# Reshaping a nanobody against a moth fatty-acid binding protein

A phenylalanine in a loop just beyond a helix was the landmark of this site, which mixed hydrophobic side chains with acidic and polar ones. The target was a cytosolic fatty-acid binding proteins domain-containing protein from Gelechioidea.

Target sequence: MSYLGKEYHLESQENFEAFLDTFGPDAPEAFKKAMLNQKAFLKLVKNGDSYTLYTNSVDNTTKELTFKSGVEFDEQLRGNACKTTITVDGNVVTQVQKFDNGVVMTIKREFTDNQLVATITMSQWDGVAKRIYKA

Starting nanobody (VHH): QVQLQESGGGLVQAGGSLRLSCAASGNILSEYDVGWYRQAPGKEREFVAGILFGVTVYADSVKGRFTISRDNAKNTVYLQMNSLKPEDTAVYYCAAWRFGSIFSYWGQGTQVTVSS

Modelled complex:
Amino acid sequence: MSYLGKEYHLESQENFEAFLDTFGPDAPEAFKKAMLNQKAFLKLVKNGDSYTLYTNSVDNTTKELTFKSGVEFDEQLRGNACKTTITVDGNVVTQVQKFDNGVVMTIKREFTDNQLVATITMSQWDGVAKRIYKA
Amino acid sequence: QVQLQESGGGLVQAGGSLRLSCAASGNILSEYDVGWYRQAPGKEREFVAGILFGVTVYADSVKGRFTISRDNAKNTVYLQMNSLKPEDTAVYYCAAWRFGSIFSYWGQGTQVTVSS
């Protein structure tokens, strides 16, 4: 698969501020500003039966997440634990995060040679957000 | 349910320091986003500092003077306030919430008064 090992860098986003507003009625503007201005990257690498997803956090530290396709694991999101399943199906990589308060977040990543479209939905939100990356 | 209780407020001279503490009930604060807000009389509540989705953020007016931290073993959040100004006079509230939740939990507030 030609997208494996490529770095994708965030170029634009749609409806992402509305998604950030779902963090509760008191979500601070400083937090939203930091997330909206993030210079995000993503790379997916395959090693045998395992994958490693490389991303960056808002403070620009690199995060590595090693998984097997379709196998649930515990994910640590600094102060927010969840059970995560990442499924690789051709050029579509779907991440489902189940939080213990009943919230479910889904990130569908559709790869091409030149572009990654990440579509974000959440169980308690009627909207859809997109983040669009280029190789 | 999370119950939050602030302490450490008081009267301090300009240029002085205070350390606020926020003790949470239960053993779950590590799973919450946390923050400090303040409200001066007749003003809207404003954000001061937070640890949100693993990221520490500060309002511009306090950056470099205030430091938020948490001690998950003690289930406690702190706000170290240095170089205090009369403009920092307010009731300070501790807040906690879960990512994706419409609910937030608030303490009762602690008064900070900075005299000139």
């Amino acid at each position: 698969m030609s997208y494996l090992g490529k770095e994708y860098h965030l170029e634009s986003q749609e409806n992402f501020e509305a998604f950030l507003d779902t963090f509760g009625p008191d979500a601070p503007e400083a937090f939203k500003k930091a997330m909206l201005n993030q210079k995000a990257f993503l790379k997916l690498v395959k090693n045998g039966d395992s994958y490693t997803l490389y991303t960056n956090s808002v403070d620009n530290t690199t995060k590595e997440l090693t998984f097997k396709s379709g196998v649930e694991f515990d994910e640590q999101l600094r102060g927010n634990a969840c059970k995560t399943t990442i499924t690789v199906d051709g050029n579509v990589v779907t991440q489902v995060q189940k939080f213990d308060n009943g919230v479910v977040m889904t990130i569908k990543r559709e790869f091409t040679d030149n572009q990654l479209v990440a579509t974000i939905t959440m169980s308690q939100w009627d909207g859809v957000a997109k983040r669009i990356y280029k190789a | 349910q999370v119950q939050l209780q602030e302490s450490g407020g008081g009267l301090v001279q300009a240029g002085g320091s205070l350390r606020l503490s926020c003790a949470a009930s239960g053993n779950i604060l590590s799973e919450y986003d946390v923050g400090w807000y303040r409200q001066a009389p007749g003003k809207e509540r404003e954000f001061v500092a937070g640890i949100l989705f693993g990221v520490t953020v500060y309002a511009d007016s306090v950056k470099g003077r205030f430091t938020i931290s948490r001690d998950n073993a003690k289930n406690t959040v702190y706000l170290q306030m240095n170089s205090l100004k009369p403009e920092d006079t307010a009731v300070y509230y501790c807040a906690a919430w879960r990512f994706g939740s419409i609910f937030s939990y608030w303490g009762q507030g602690t008064q900070v008064t900075v005299s000139s």

All structures and outcomes were computed rather than measured, and reflect how a structure prediction model judged each variant's interface. Numbering runs sequentially along each chain and follows no antibody scheme.

## 1. G54P

The change was G54P, and the binder's predicted hold on the target became looser. Neither version could be placed reliably on the target, so contacts could not explain the loss. Proline may have restricted a CDR2 backbone that glycine had left flexible.

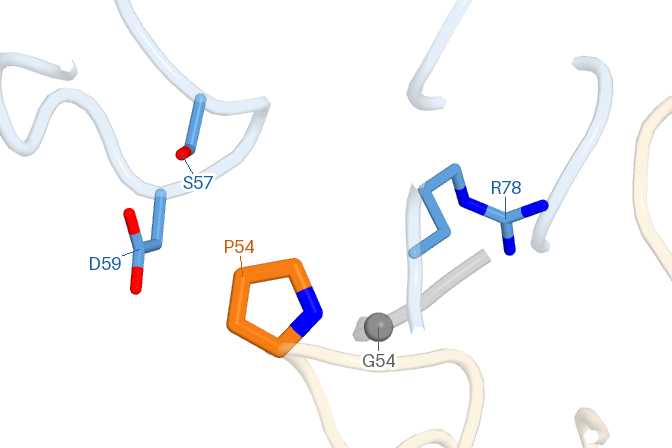
G54P is shown with target S57, D59 and R78, with the old side chain gray, the new one orange and target residues blue. Throughout, dashed lines are the polar contacts of just the one model drawn; only those that persist from model to model count as bonds in the text.

## 2. F53I

The F53I variant lost predicted strength against the starting design. It exchanged an aromatic ring in CDR2 for a smaller, branched side chain. Lost hydrophobic surface was a possible cause, but the binder's placement was uncertain both before and after.

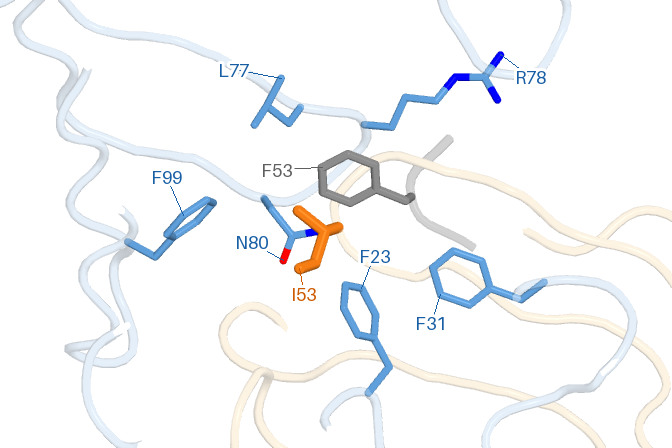
F53I is shown with target residues including F23, F31, L77 and F99.

## 3. L52V+G54K+F99V

With L52V+G54K+F99V present, the modelled hold loosened. Hydrophobic side chains shrank in CDR2 and CDR3, and a glycine became a charged lysine. With no dependable arrangement to inspect, the loss could not be traced to any one change.

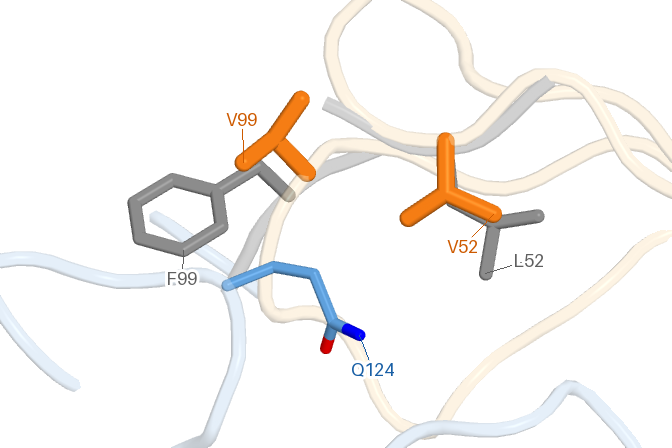
F99V and L52V are shown with target Q124, with the old binder laid onto the new pose.

## 4. D33E+R98I

The changes were D33E+R98I, and the predicted effect was a looser hold. An acidic CDR1 side chain grew longer while CDR3 gave up a positive charge. The complex remained too uncertain to interpret, and the starting design stayed in place.

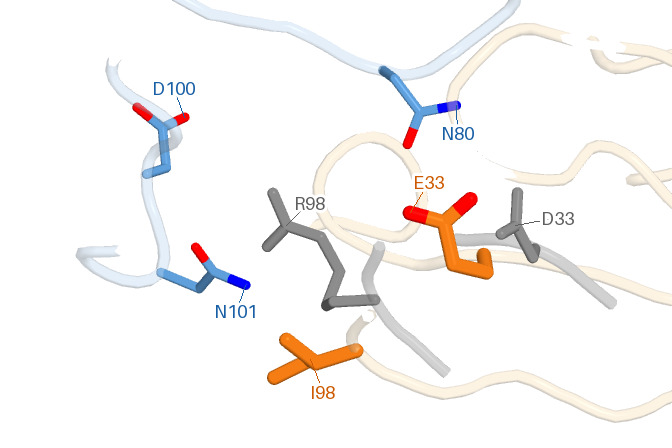
R98I and D33E are shown with target N80, D100 and N101.

## 5. I102R

The I102R variant gained predicted strength over the starting design and became the best design so far. The binder now settled into a credible position, although the new CDR3 arginine only grazed target P25. So slight a contact did not explain the gain. A charged residue may simply have suited the edge of the interface better than isoleucine.

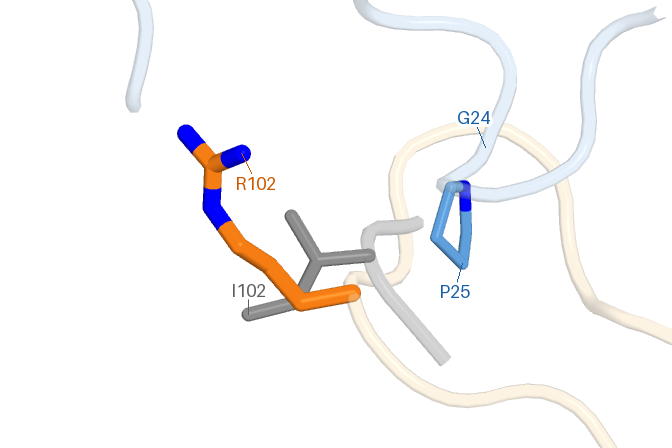
I102R is shown with target G24 and P25.

## 6. L52F

With L52F added, the predicted hold stayed about the same, and leucine was kept. Both side chains lay against target P28 and F31, suggesting that leucine already supplied enough hydrophobic surface at this CDR2 position. Elsewhere, binder Y32 and D33 gained hydrogen bonds to target G79 and N80, while binder G54 lost its backbone bond to target R78.

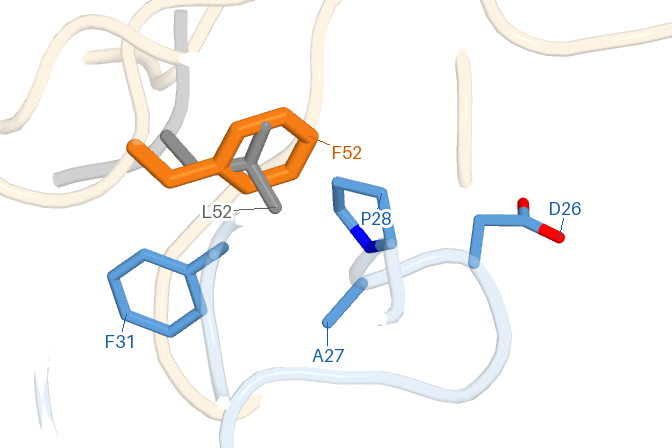
L52F is shown with target D26, A27, P28 and F31.

## 7. F99Y

The change was F99Y, and the computed hold was looser. The binder's F99, in CDR3, had nestled among target F23, F99, V103 and M122, with its backbone hydrogen-bonded to target N101. With tyrosine, the binder could no longer be placed reliably. The added hydroxyl was probably costly to bury among these nonpolar neighbours.

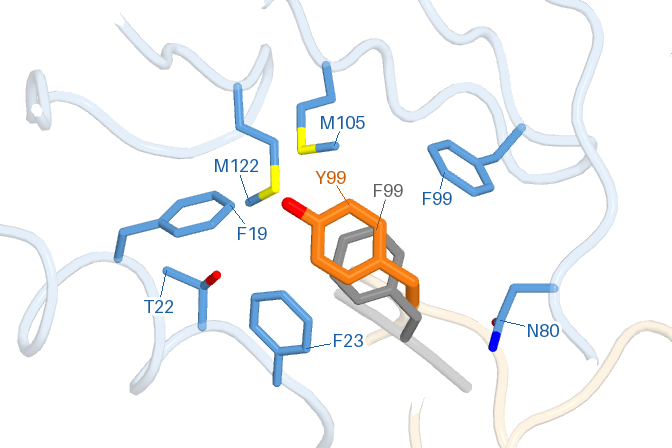
Binder F99Y is shown with target residues including F23, F99 and M122.

## 8. V55R

The V55R variant lost a great deal of predicted strength against the best design so far. Binder V55, in CDR2, had rested against target F31, whereas arginine left the whole arrangement uncertain. A long, charged side chain seemed a poor match for this hydrophobic contact.

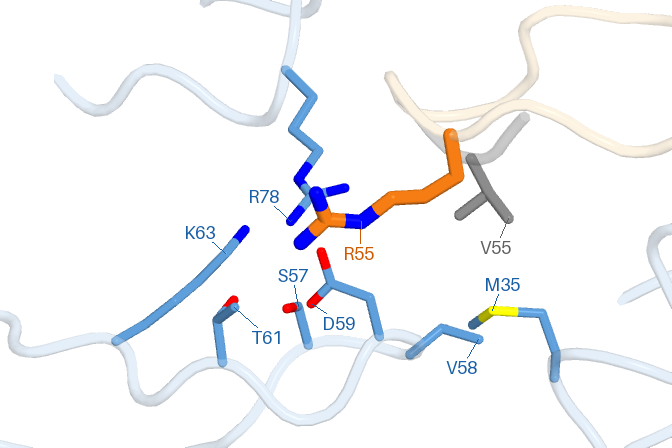
V55R is laid onto the earlier design's pose, with target residues including M35, V58 and R78.

## 9. V55P

With V55P in place, the predicted hold loosened sharply. Valine's contact with target F31 again gave way to an unsettled complex. Proline is small and nonpolar, so its rigid backbone and missing amide hydrogen were likelier causes than size. The best design so far still carried only I102R.

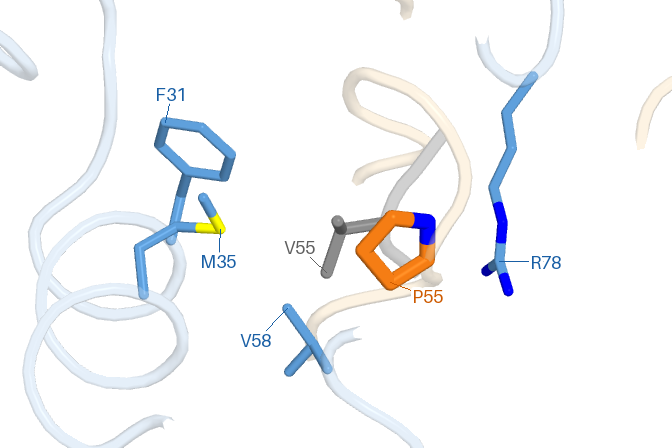
V55P is laid onto the earlier design's pose, with target F31, M35, V58 and R78.

## 10. E31T+F53W+F99I

The changes were E31T+F53W+F99I, and the predicted hold was tighter, so all were carried forward. In CDR1, E31 had put a negative charge near target D100. Threonine removed that likely repulsion, touched D100 and made a backbone hydrogen bond with target G79.

Binder W53 kept the old ring's contacts with target F23 and F31, and reached M105 in place of L77, N80 and F99. Binder I99 retained phenylalanine's contacts apart from target V103, and framework W106 met target D26. Hydrogen bonds at binder Y32, D33 and G54 changed just as they had with L52F, which had brought no gain. No single change could be given the credit.

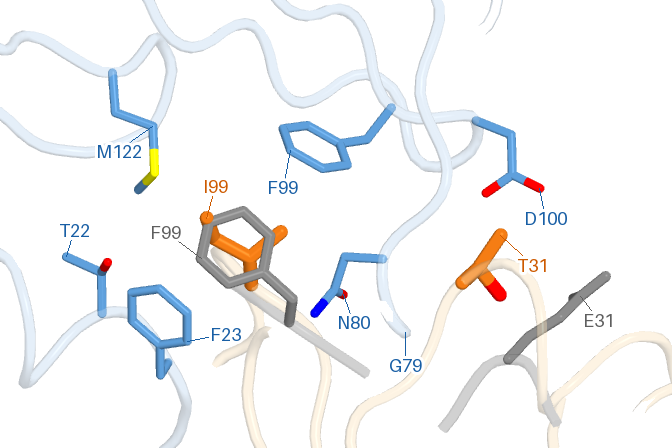
Binder F99I and E31T are shown with target residues including F23, G79, D100 and M122.

## 11. V55L

The V55L variant lost modelled strength against the new best design so far. Valine had touched both target F31 and V58, but leucine kept only V58. Together with the arginine and proline results, this suggested that the position depended on valine's compact, branched shape as well as its hydrophobicity.

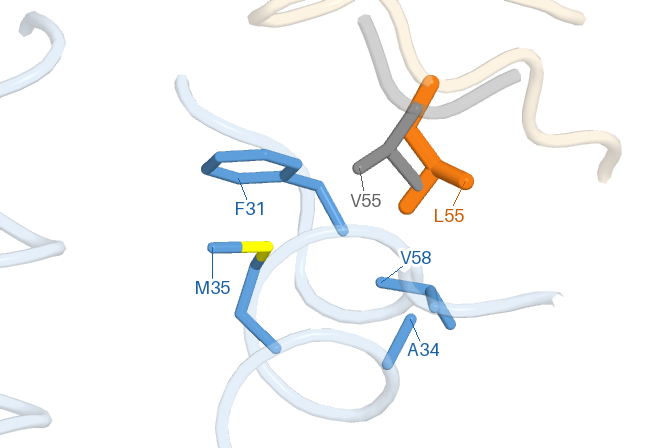
V55L is shown with target F31, A34, M35 and V58.

## 12. G100F

With G100F present, the predicted hold loosened. This CDR3 glycine had made a backbone hydrogen bond with target T22. Phenylalanine bonded to the backbone of target F23 instead, and touched F19, T22, F23, F99, V103 and M122. Neighbouring binder I99 lost target M122 and met N80, so the ring may have competed for a patch that was already occupied.

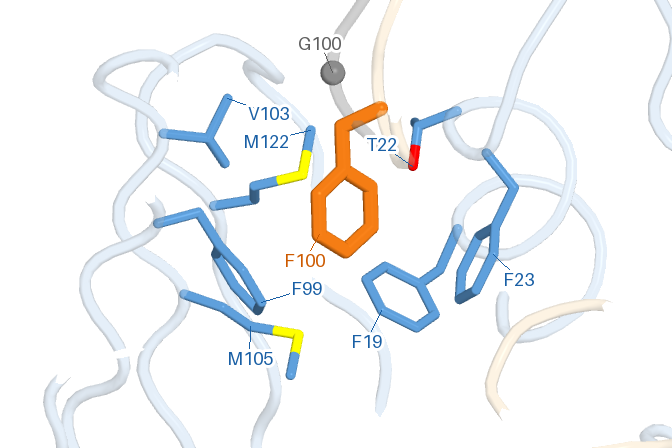
G100F is shown with target residues including F19, T22, F23 and M122.

## 13. S30K

The change was S30K, and the computed effect was a looser hold. Both versions of this CDR1 residue made the same backbone hydrogen bond with target A81. The contacts did not explain the loss, and serine stayed.

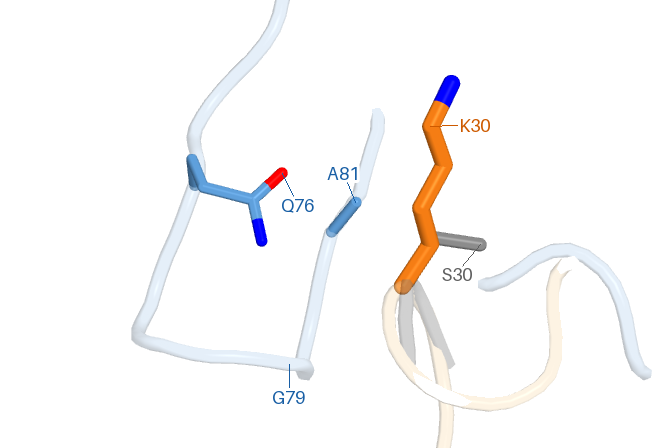
S30K is shown with target Q76, G79 and A81.

## 14. V55F+I99F+S104N

The V55F+I99F+S104N variant fell far below the best design so far in predicted strength. Binder F55 kept target V58 but traded F31 for R78, and the restored binder F99 traded target M122 for V103. In CDR3, S104 had hydrogen-bonded to target D26, whereas asparagine lay against P25.

The hydrogen bonds from binder Y32 and D33 also vanished, as did the contact between binder W106 and target D26. Losing target F31 echoed V55L, but this candidate did not isolate a cause.

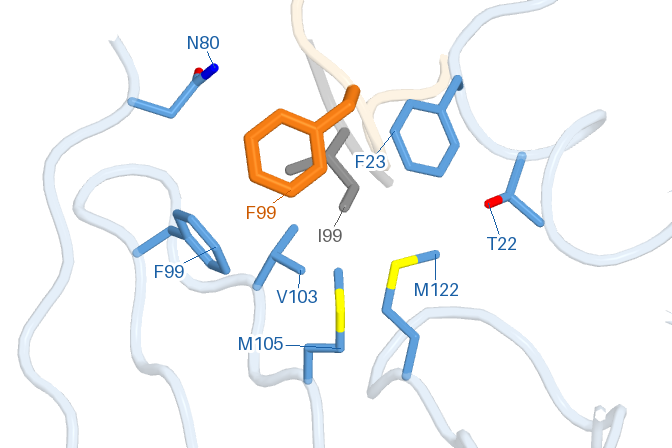
Binder I99F is shown with target residues including F23, F99, V103 and M122.

## 15. Y32Q+G100R

With Y32Q+G100R present, the modelled hold was about unchanged, and neither change was kept. Binder Q32 lost tyrosine's backbone bond with target G79 and only brushed N80. Binder R100 gave up glycine's backbone bond with target T22, but lay along T22, V103 and M122 and hydrogen-bonded to the backbone of Q124.

Binder W53 and T56 gained hydrogen bonds to target Q97 and R78, while binder D33 lost its bond to target N80. The gains and losses may have cancelled out.

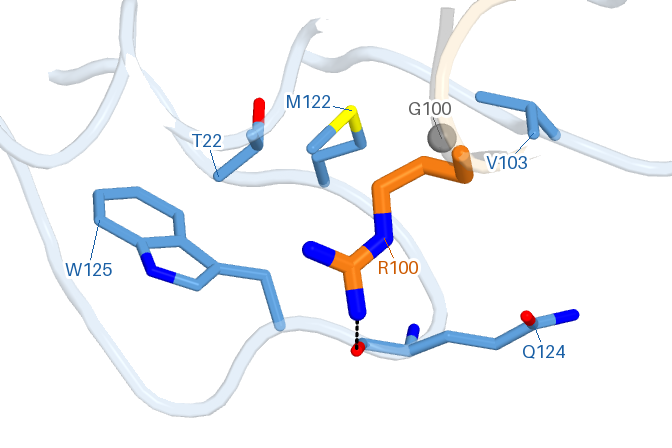
G100R is shown with target T22, V103, M122, Q124 and W125.

## 16. T56I+R98K

The changes were T56I+R98K, and the predicted hold was much tighter, making this candidate the best design so far. In CDR2, T56 had lacked a consistent partner, whereas isoleucine leaned against target R78, plausibly along the nonpolar part of that side chain. In CDR3, lysine preserved arginine's salt bridge with target D100 but dropped its contact with N101.

Framework Y37 now hydrogen-bonded to the side chain of target D26 instead of its backbone. Binder Y32 moved its backbone bond from target G79 to N80, and binder W53 left target F31. Either change, or both, could have driven this wider adjustment.

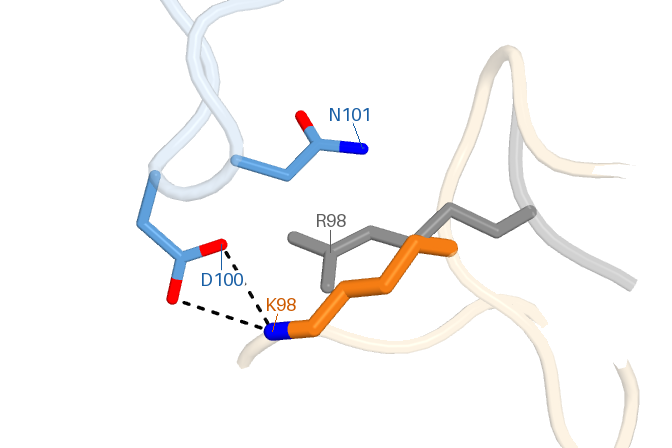
R98K is shown with target D100 and N101.

## 17. L52D

The L52D variant lost a great deal of predicted strength against the best design so far. Leucine had bridged target F23, P28 and F31, while aspartate retained only F31. The binder shifted, and the rearrangements at its Y32 and Y37 were reversed. Since phenylalanine had been tolerated here earlier, the likely problem was a short, charged side chain on a hydrophobic patch.

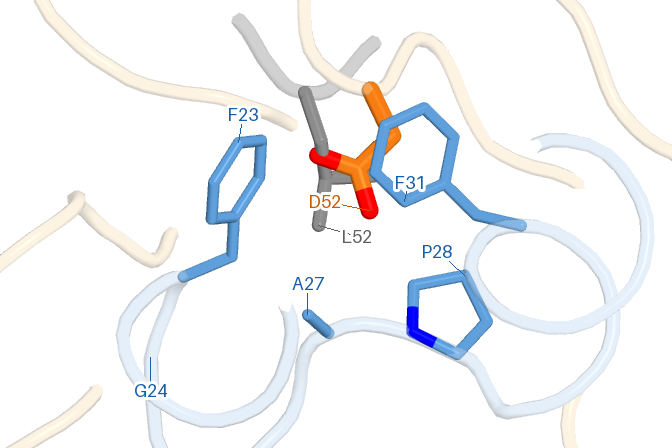
L52D is shown with target F23, G24, A27, P28 and F31.

## 18. G54W

With G54W in place, the predicted hold loosened greatly, and glycine stayed. Glycine had only skimmed target L77 and R78, while tryptophan pressed against L77 and made a backbone hydrogen bond to R78. Despite further new contacts with target F23, binder W53 lost target I107 and binder Y37 reverted to the backbone of target D26. As with the earlier replacements here, the loop may have needed glycine's small size or backbone freedom.

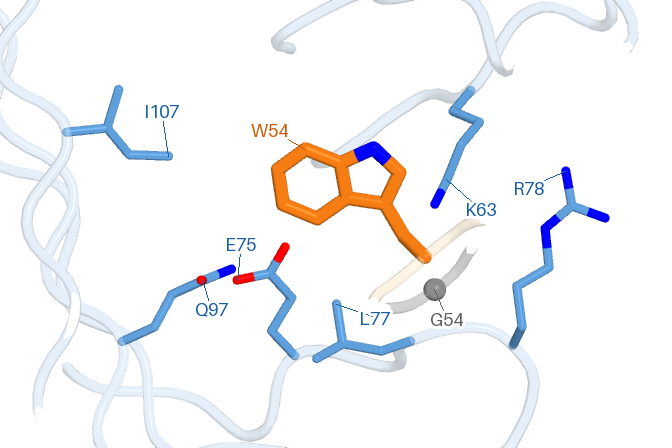
G54W is shown with target residues including L77, R78, Q97 and I107.

## The resulting design and what the predictions favored

The best design overall was candidate 16, which carried E31T+F53W+T56I+R98K+F99I+I102R. It had a confidently modelled interface and a predicted hold far tighter than that of the start.

Final sequence: QVQLQESGGGLVQAGGSLRLSCAASGNILSTYDVGWYRQAPGKEREFVAGILWGVIVYADSVKGRFTISRDNAKNTVYLQMNSLKPEDTAVYYCAAWKIGSRFSYWGQGTQVTVSS

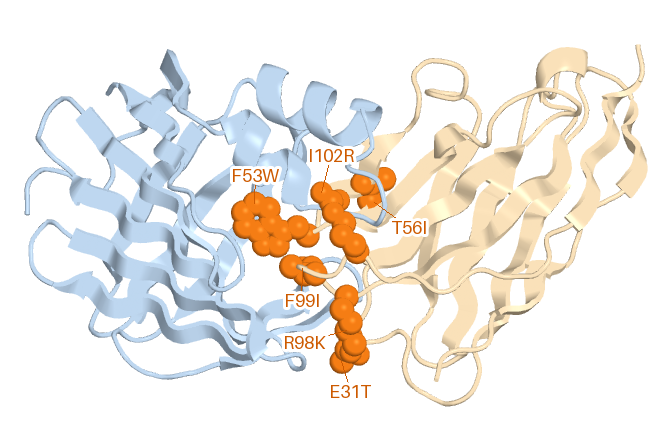
The whole final complex is shown with the target pale blue, the binder pale orange and the side chains that differ from the start as orange spheres.

The predictions favored a hydrophobic CDR2 at the heart of the interface. Binder L52 covered target F23, P28 and F31, while binder W53 reached target F19, F23, M35, M105 and I107 and hydrogen-bonded to Q97. A flexible G54 and a compact V55 were preferred to every replacement tried, and binder I56 extended the contact to target R78. In CDR3, I99 met target F99 and bonded through its backbone to N101.

Around this core, the favored design used polar partners. Binder T31 and K98 met target D100 with a neutral hydroxyl and a positive charge. Binder S30 bonded to target A81, binder Y32 and D33 to target N80, framework Y37 to target D26, and binder R102 to the backbone of target D21. Of the retained changes, only I102R was tested alone, so the rest were supported as groups.

The predictions argued against an acidic residue at binder position 52, proline or extra bulk at 54 and 55, tyrosine at 99, phenylalanine at 100 and lysine at 30. They favored nonpolar side chains sized to the surface around target F23 and F31, with room left for the surrounding hydrogen bonds.